# Minibinder designs against RNA polymerase sigma factor SigV

The target was RNA polymerase sigma factor SigV from Eubacteriales.

Target sequence: MQENKTEYLVKKARRHDPDAFSQLIQLYKKDMYRVALAILVNDEDASDAIQDTILACWEKIHSLRQVEYFKTWMTRILINKCYDIRRNRELTTSLVEYEEPAREDNYNLELKEALSALNEKYRIILTLFYSEGYHIDEIAKILKLSPNTVKTRLRRGKEKLAKDYYYNENERGK

Starting binder sequence: MKTFREIFEEILSEAREFQREHGADRDEIREFVEEAAEENLGDKSPEDEFLLVLLVEVRLDLQ

This is the structural model for those sequences.
Amino acid sequence: MQENKTEYLVKKARRHDPDAFSQLIQLYKKDMYRVALAILVNDEDASDAIQDTILACWEKIHSLRQVEYFKTWMTRILINKCYDIRRNRELTTSLVEYEEPAREDNYNLELKEALSALNEKYRIILTLFYSEGYHIDEIAKILKLSPNTVKTRLRRGKEKLAKDYYYNENERGK
Amino acid sequence: MKTFREIFEEILSEAREFQREHGADRDEIREFVEEAAEENLGDKSPEDEFLLVLLVEVRLDLQ
Repeated sequence: MQENKTEYLVKKARRHDPDAFSQLIQLYKKDMYRVALAILVNDEDASDAIQDTILACWEKIHSLRQVEYFKTWMTRILINKCYDIRRNRELTTSLVEYEEPAREDNYNLELKEALSALNEKYRIILTLFYSEGYHIDEIAKILKLSPNTVKTRLRRGKEKLAKDYYYNENERGK
Repeated sequence: MKTFREIFEEILSEAREFQREHGADRDEIREFVEEAAEENLGDKSPEDEFLLVLLVEVRLDLQ
């Protein structure tokens, strides 16, 4: 992402320029979608979290002190909105849907199921590191974890994918 | 028609060769894999693209 364009748009959006804010949001729509899916998995819930995040960013962007931190700042708001939705789902799930546990017994599981079957704490860490390109210390700040916890979850997330999906019945001591 | 796993294995093989030849950093690897995924999936679900790219990148980092 080009620093000059983003910083220019953030500065204008901080003064409540709606066109600048809209352009800024367009630059990060794909990023927001990836992060929301990592936590929520569900498209409708992810869309709701993104809408809530856009509104919260509009209301709060004037308080952003350092324009270069916009992506991280927005991502923290988005993650909080995702957890709000997930918490509300848990409170109301008793009357709605049976959720199947992870698919632990099928060597032919499709790779597409790999991430949704993975515990959310691993999905978000993998996404922030590999898809969003954050460094360990940035992820630690975003998720309010120690850097050592981030490293451990990265390692365990990779190990779980390797055990359950990459090395199924064709395991070859690679 | 190729399966998701077949596409995954092809892109993984290509990405390994790219990494070997260029010593590419994470951003360069992600860009390569994203282009390859888009080429193989076309205008398929954004979920499929996200999953494919992430799974390839994670697999590359396992040694």

Every structure and effect on binding described here was computed by predicting the complex and assessing its interface, and none was measured.

## Design 1: E57I, V58M

The starting binder served as the reference, the best design so far. In its third helix, E57 lay against target Y130, and V58 sat among target Y130, K158, L161 and Y166. The calculation strongly disfavored E57I with V58M and gave no reliable binding pose. Methionine may have crowded the valine's site, but the changes were not separated.

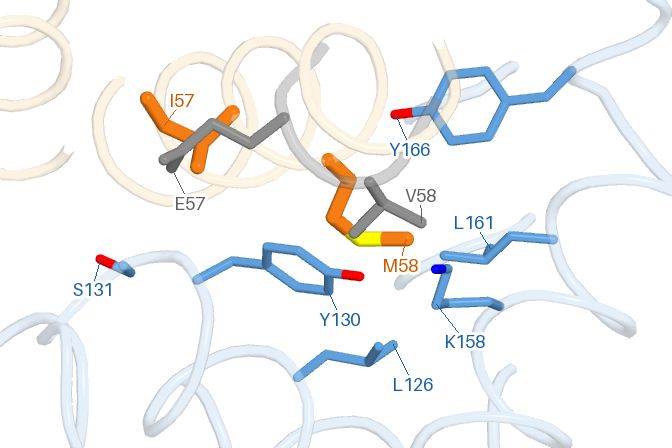
E57I and V58M near target Y130, K158 and L161, with old side chains gray, new ones orange and target residues blue. These views use one predicted model apiece and draw its polar contacts as dashes; a bond that most other predictions lack is treated as absent in the text.

## Design 2: V58F

V58F alone put an aromatic ring where valine had touched target Y130, K158, L161 and Y166. It was heavily disfavored, and the binder could not be placed with confidence. The space was probably too small for the ring.

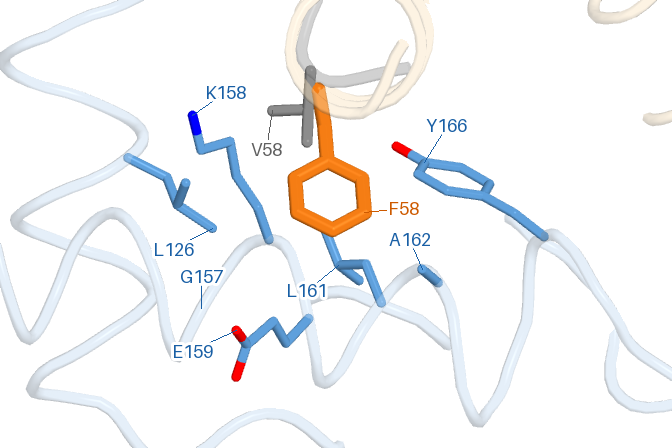
V58F laid onto the reference pose, with target L126, K158, L161 and Y166.

## Design 3: R30F

R30F replaced a helix 2 arginine that rested on target S131. The calculation disfavored it. Phenylalanine still touched S131, so the contacts did not explain the result.

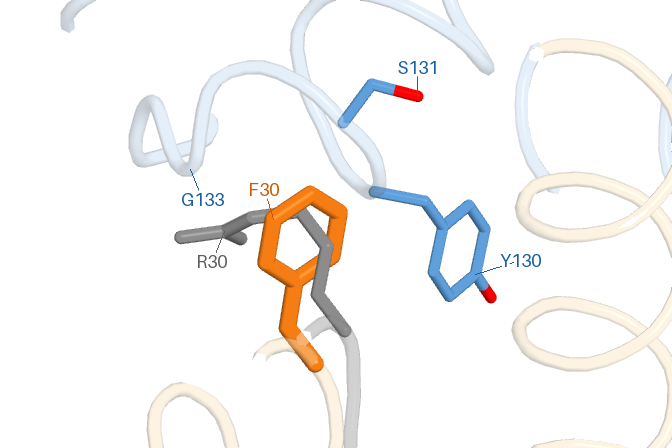
R30F beside target Y130, S131 and G133.

## Design 4: R30M, V58T, D61F

Binder R30 had touched target S131, V58 had sat by target Y130 and L161, and D61 had made a hydrogen bond to target Y130 and a salt bridge to K158. Together, R30M, V58T and D61F were disfavored. No dependable pose emerged. Phenylalanine could not supply the aspartate's polar bonds, which was one possible cost.

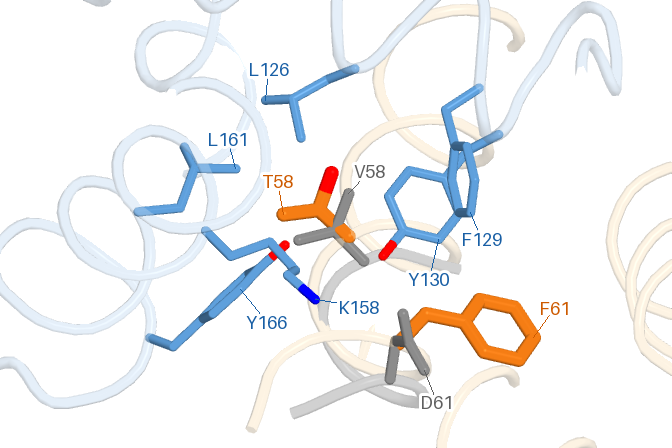
V58T and D61F laid onto the reference pose, with target Y130, K158 and L161.

## Design 5: F8I, P46Y, R59W

F8 in helix 1 had contacted target L111 and Y166, while P46 and R59 in helix 3 had met target Y33 and Y166, respectively. The calculation disfavored the combination of F8I, P46Y and R59W. Y46 additionally reached target K30 and W59 reached Y167, but I8 traded target L111 for Y165, and binder V58 and L62 lost Y166. The new contacts apparently did not repay the disturbed packing.

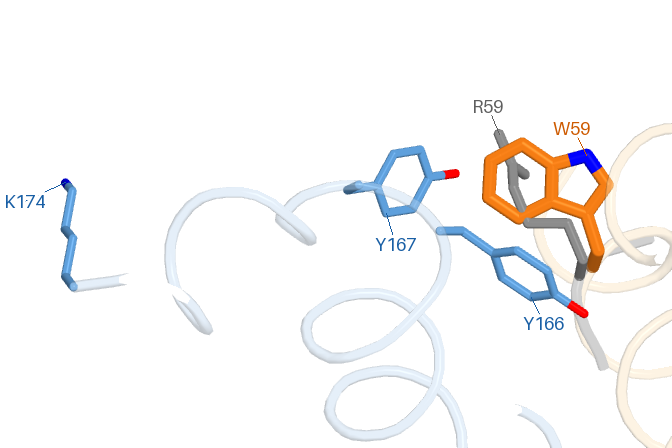
R59W with target Y166, Y167 and K174.

## Design 6: L54Y, L55M

In the middle of helix 3, L54 had nestled against target L115, L126 and Y130, and L55 against target L111, L161 and Y166. L54Y with L55M was strongly disfavored, leaving the pose uncertain. A bulky, hydroxyl-bearing ring may have fitted this hydrophobic surface poorly, though methionine could also have contributed.

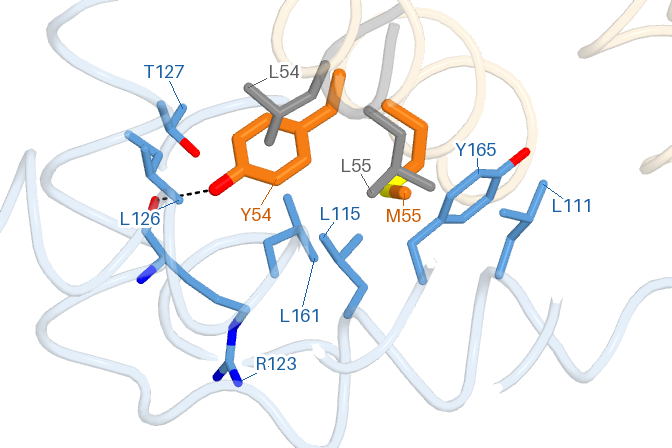
L54Y and L55M among target L111, L115, L126 and L161.

## Design 7: P46L

P46L replaced the proline near the start of helix 3, which touched target Y33. It was neither favored nor disfavored, and the reference kept proline. Leucine also lay against Y33, suggesting that either side chain could provide this contact.

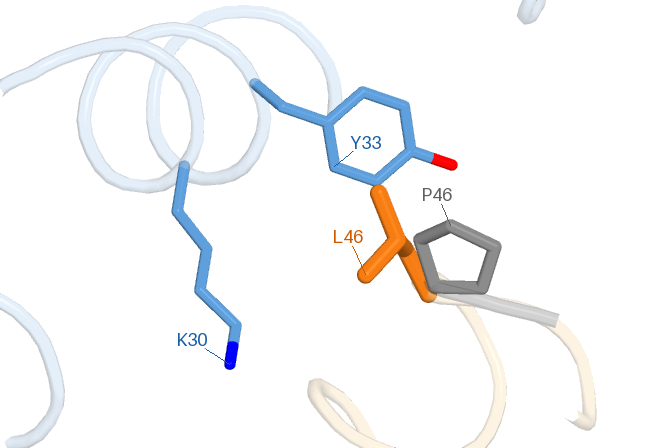
P46L beside target K30 and Y33.

## Design 8: E57D

E57D shortened the side chain lying on target Y130 while preserving its charge. The calculation disfavored this by a wide margin and found no trustworthy pose. Glutamate's extra methylene may have been needed to reach the ring, and aspartate is also a poorer helix former.

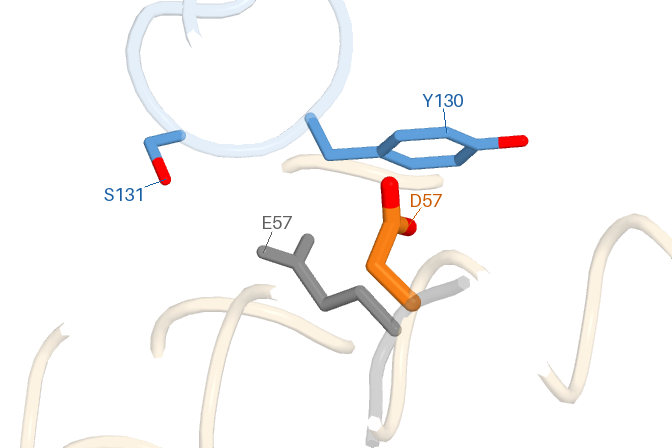
E57D laid onto the reference pose, with target Y130 and S131.

## Design 9: N40R, F50Y, R59F

N40 in helix 2 had no lasting target contact, F50 lay against target R34, L37 and T127, and R59 touched target Y166. The calculation favored N40R, F50Y and R59F together, and this design became the reference.

Y50 kept the ring's contacts and added a hydrogen bond to target T127. F59 spread across target L161, A162, Y165 and Y166, while R40 found no steady partner. Binder E9 gained a hydrogen bond to target Y165, although binder F8 and L55 lost Y166. The added hydroxyl and broader hydrophobic packing were both plausible contributors, but neither was isolated.

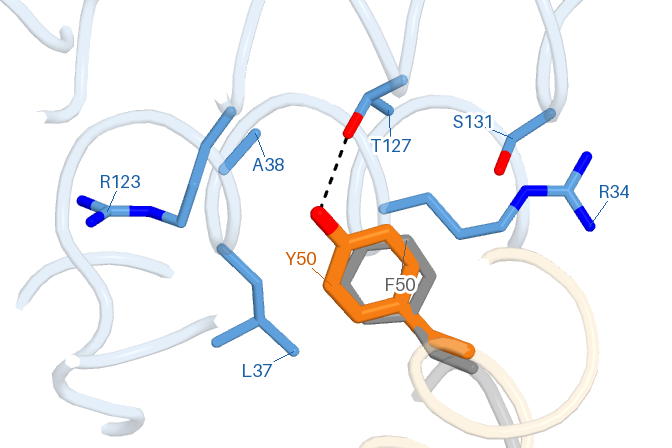
F50Y among target R34, L37 and T127.

## Design 10: E47R

E47R reversed the charge of a helix 3 residue that touched target L37 and sat near the negatively charged target D43. The change was favored and carried into the reference. Arginine retained L37, formed a salt bridge with D43 and hydrogen-bonded to the backbone of target V41. Elsewhere, binder R5 paired with target E169 and binder L54 reached T127. Turning repulsion into attraction was the likely benefit.

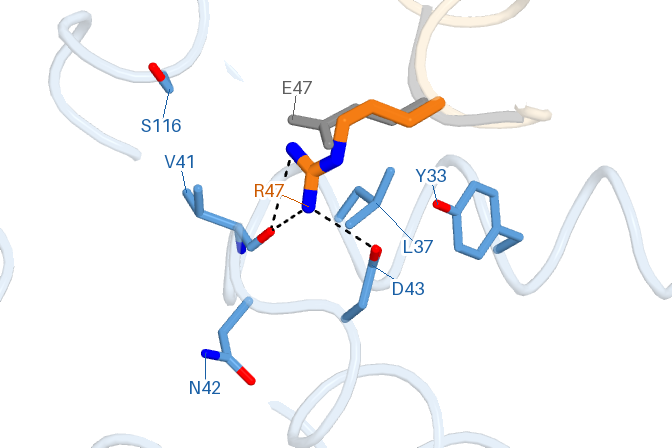
E47R with target L37, V41 and D43.

## Design 11: R16E, E34F

R16 in helix 1 had no consistent target contact, and E34 in helix 2 now only grazed target R34. The calculation favored R16E with E34F, so both entered the reference. F34 settled against target R34, while E16 remained without a target partner. Aromatic packing on arginine may have helped, but an effect of the charge reversal could not be excluded.

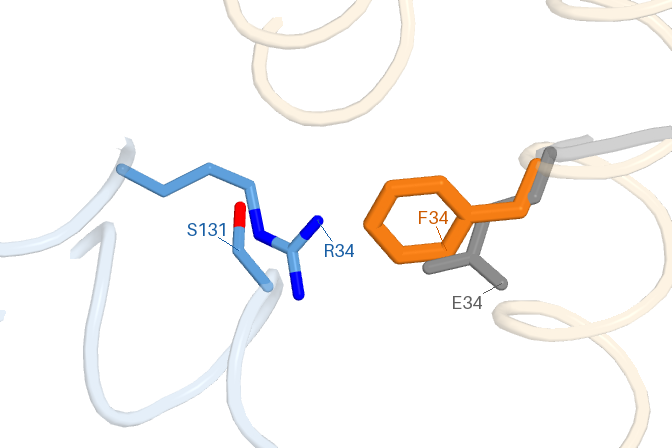
Binder change E34F beside target R34 and S131.

## Design 12: V58L

V58L slightly enlarged the residue between target Y130, K158 and L161. It was disfavored by the calculation. Leucine additionally reached target L126, but binder L54, F59 and L62 lost target Y130, L161 and A162, respectively. The extra bulk seemed to displace its neighbors, consistent with the methionine and phenylalanine results.

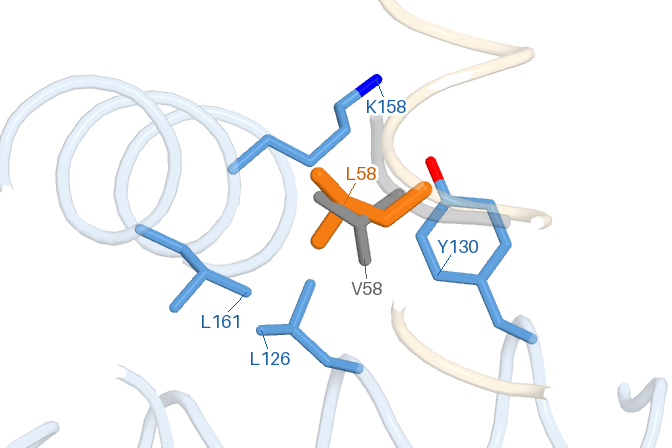
V58L among target L126, Y130, K158 and L161.

## Design 13: Y50E

Y50E removed the tyrosine that covered target R34, L37 and T127 and hydrogen-bonded to T127. The calculation strongly disfavored it. Glutamate made a salt bridge with R34 but gave up L37 and T127, and binder F34 lost its hold on target R34. A charge pair apparently could not replace the ring's packing.

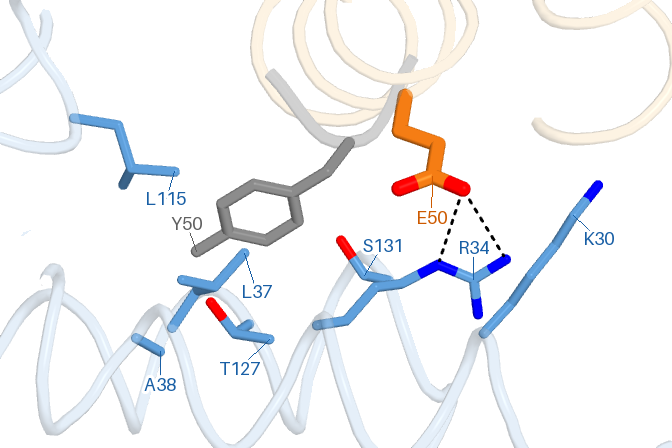
Y50E with target R34, L37 and T127.

## Design 14: R47E, E49Q, L55M

Binder R47 had bonded to target V41 and D43, E49 had only brushed target K30, and L55 had touched target L111 and L161. The set R47E, E49Q and L55M was heavily disfavored. E47 kept only target L37, Q49 had no steady partner, and M55 added target Y165 as binder F59 lost L161. Given design 10, losing the arginine's bonds probably explained part of the decline.

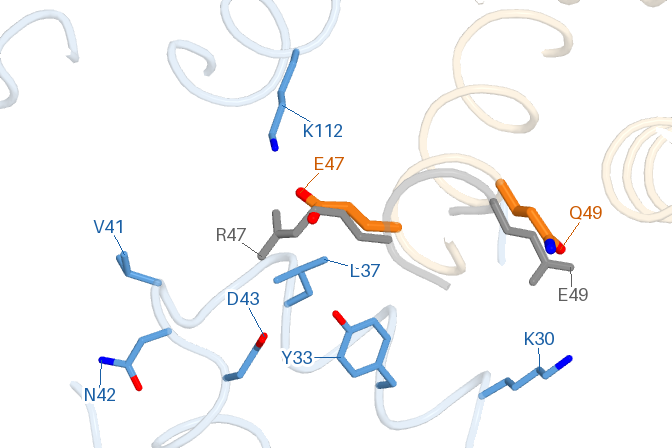
R47E and E49Q near target K30, L37, V41 and D43.

## Design 15: R47K, F59M, D61N

In the reference, R47 paired with target D43, F59 covered target L161, A162 and Y165, and D61 bonded to target Y130 and K158. The calculation sharply disfavored R47K, F59M and D61N together. K47 kept the hydrogen bond to target V41 but lost the salt bridge, and M59 lost L161. N61 gave up the Y130 hydrogen bond and the K158 salt bridge, though its backbone bonded to K158. These losses may have added up.

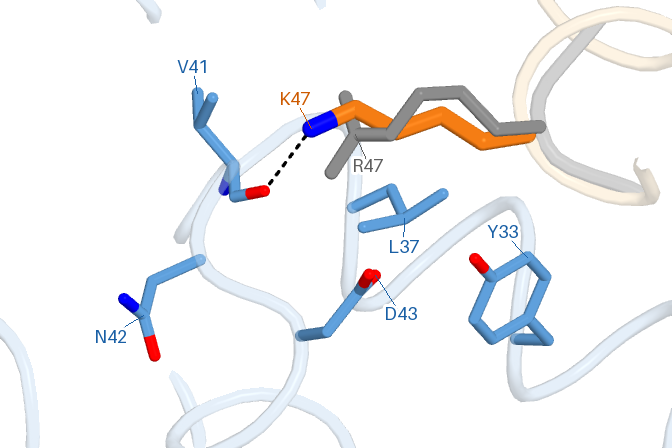
R47K with target L37, V41 and D43.

## Design 16: R5D, D48V, L54N

Binder R5 and D48 had formed salt bridges with target E169 and K112, respectively, and L54 had contacted target L115, L126, T127 and Y130. R5D, D48V and L54N were strongly disfavored as a group, with no reliable placement of the binder. Removing the charge pairs and putting an amide on a hydrophobic patch were both plausible causes.

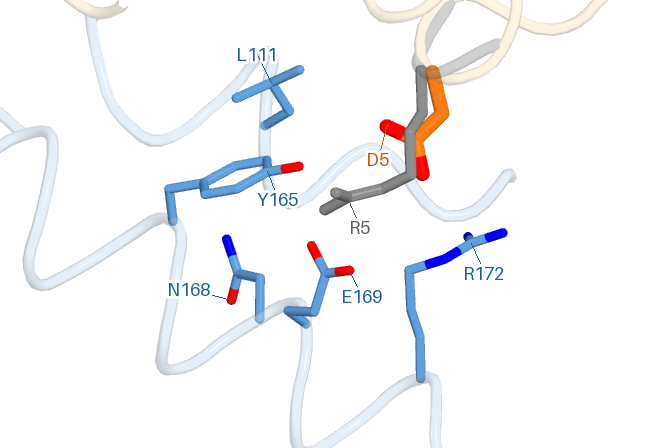
R5D laid onto the reference pose, with target Y165, E169 and R172.

## Design 17: E9R, R26W, Y50F

E9R, R26W and Y50F each replaced a hydrogen-bonding residue, whose target partners were Y165, the F129 backbone and T127, respectively. The calculation disfavored the design by a large margin. R9 gained a salt bridge with target E169, but W26 had no persistent contact, and F50 packed without the hydrogen bond. The lost interactions likely outweighed the gain, though no single change could be blamed.

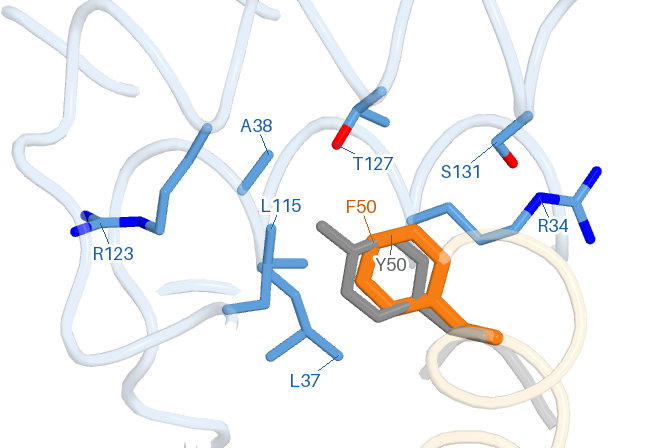
Y50F among target R34, L37 and T127.

## Design 18: E49L, L54M

Binder E49 had made glancing contact with target K30, while L54 sat on target L115, L126, T127 and Y130. E49L with L54M was strongly disfavored. L49 found no stable partner, and M54 lost Y130. Methionine may have filled the site less well, and an exposed leucine may have added a cost.

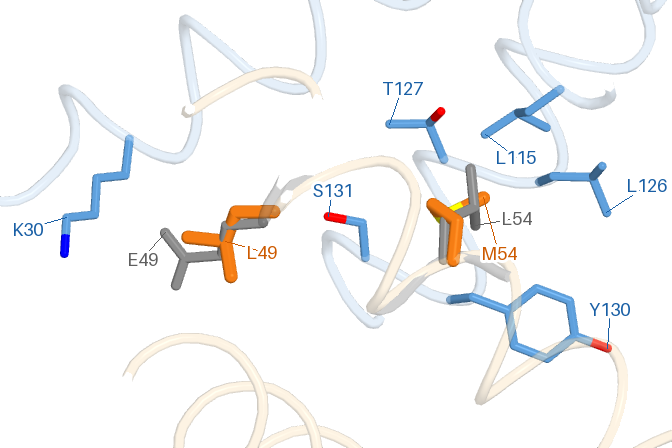
L54M and E49L with target K30, L115, L126 and Y130.

## The final design

Design 11 was the best overall, carrying R16E, E34F, N40R, E47R, F50Y and R59F. The calculation strongly favored it over the starting binder, and its interface was predicted with confidence.

Final sequence: MKTFREIFEEILSEAEEFQREHGADRDEIREFVFEAAEERLGDKSPRDEYLLVLLVEVFLDLQ

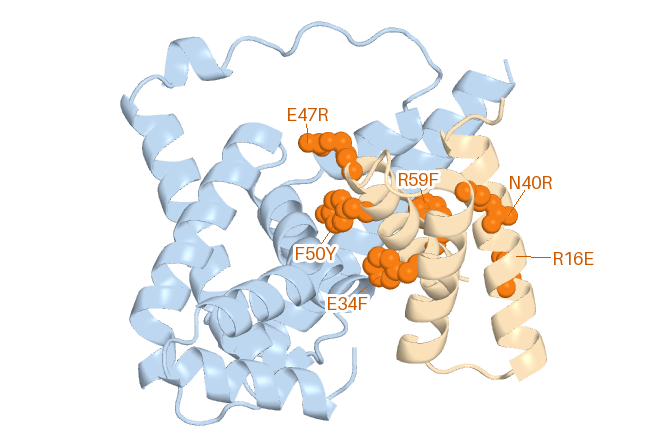
The final complex, with the target pale blue, the binder pale orange and side chains that differ from the start as orange spheres.

## What the predictions favored against SigV

Binder helix 3 carried most of the modelled interface. Its L51, L54, L55, V58 and F59 covered the target surface formed by L111, L115, L126, Y130, L161 and Y165, supported by F4 and F8 from helix 1. The predictions favored a small valine at 58, glutamate over aspartate at 57, and an aromatic ring at 50, where tyrosine could also bond to target T127. Every design that replaced L54, L55 or D61 was disfavored, although each included other changes. Phenylalanines at binder positions 34 and 59 belonged to favored combinations.

Around this core, the clearest preference was for arginine at 47, facing target D43 and the V41 backbone. The best design also paired binder D61 with target Y130 and K158, D48 with target K112, R5 with target E169, and R26 with the target's F129 backbone. Position 46 tolerated leucine as well as proline.

The predictions argued against enlarging binder residue 58, shortening 57, placing an acid at 47 or 50, or putting phenylalanine at 30. They also tended to disfavor new contacts that came at the expense of existing packing or polar bonds.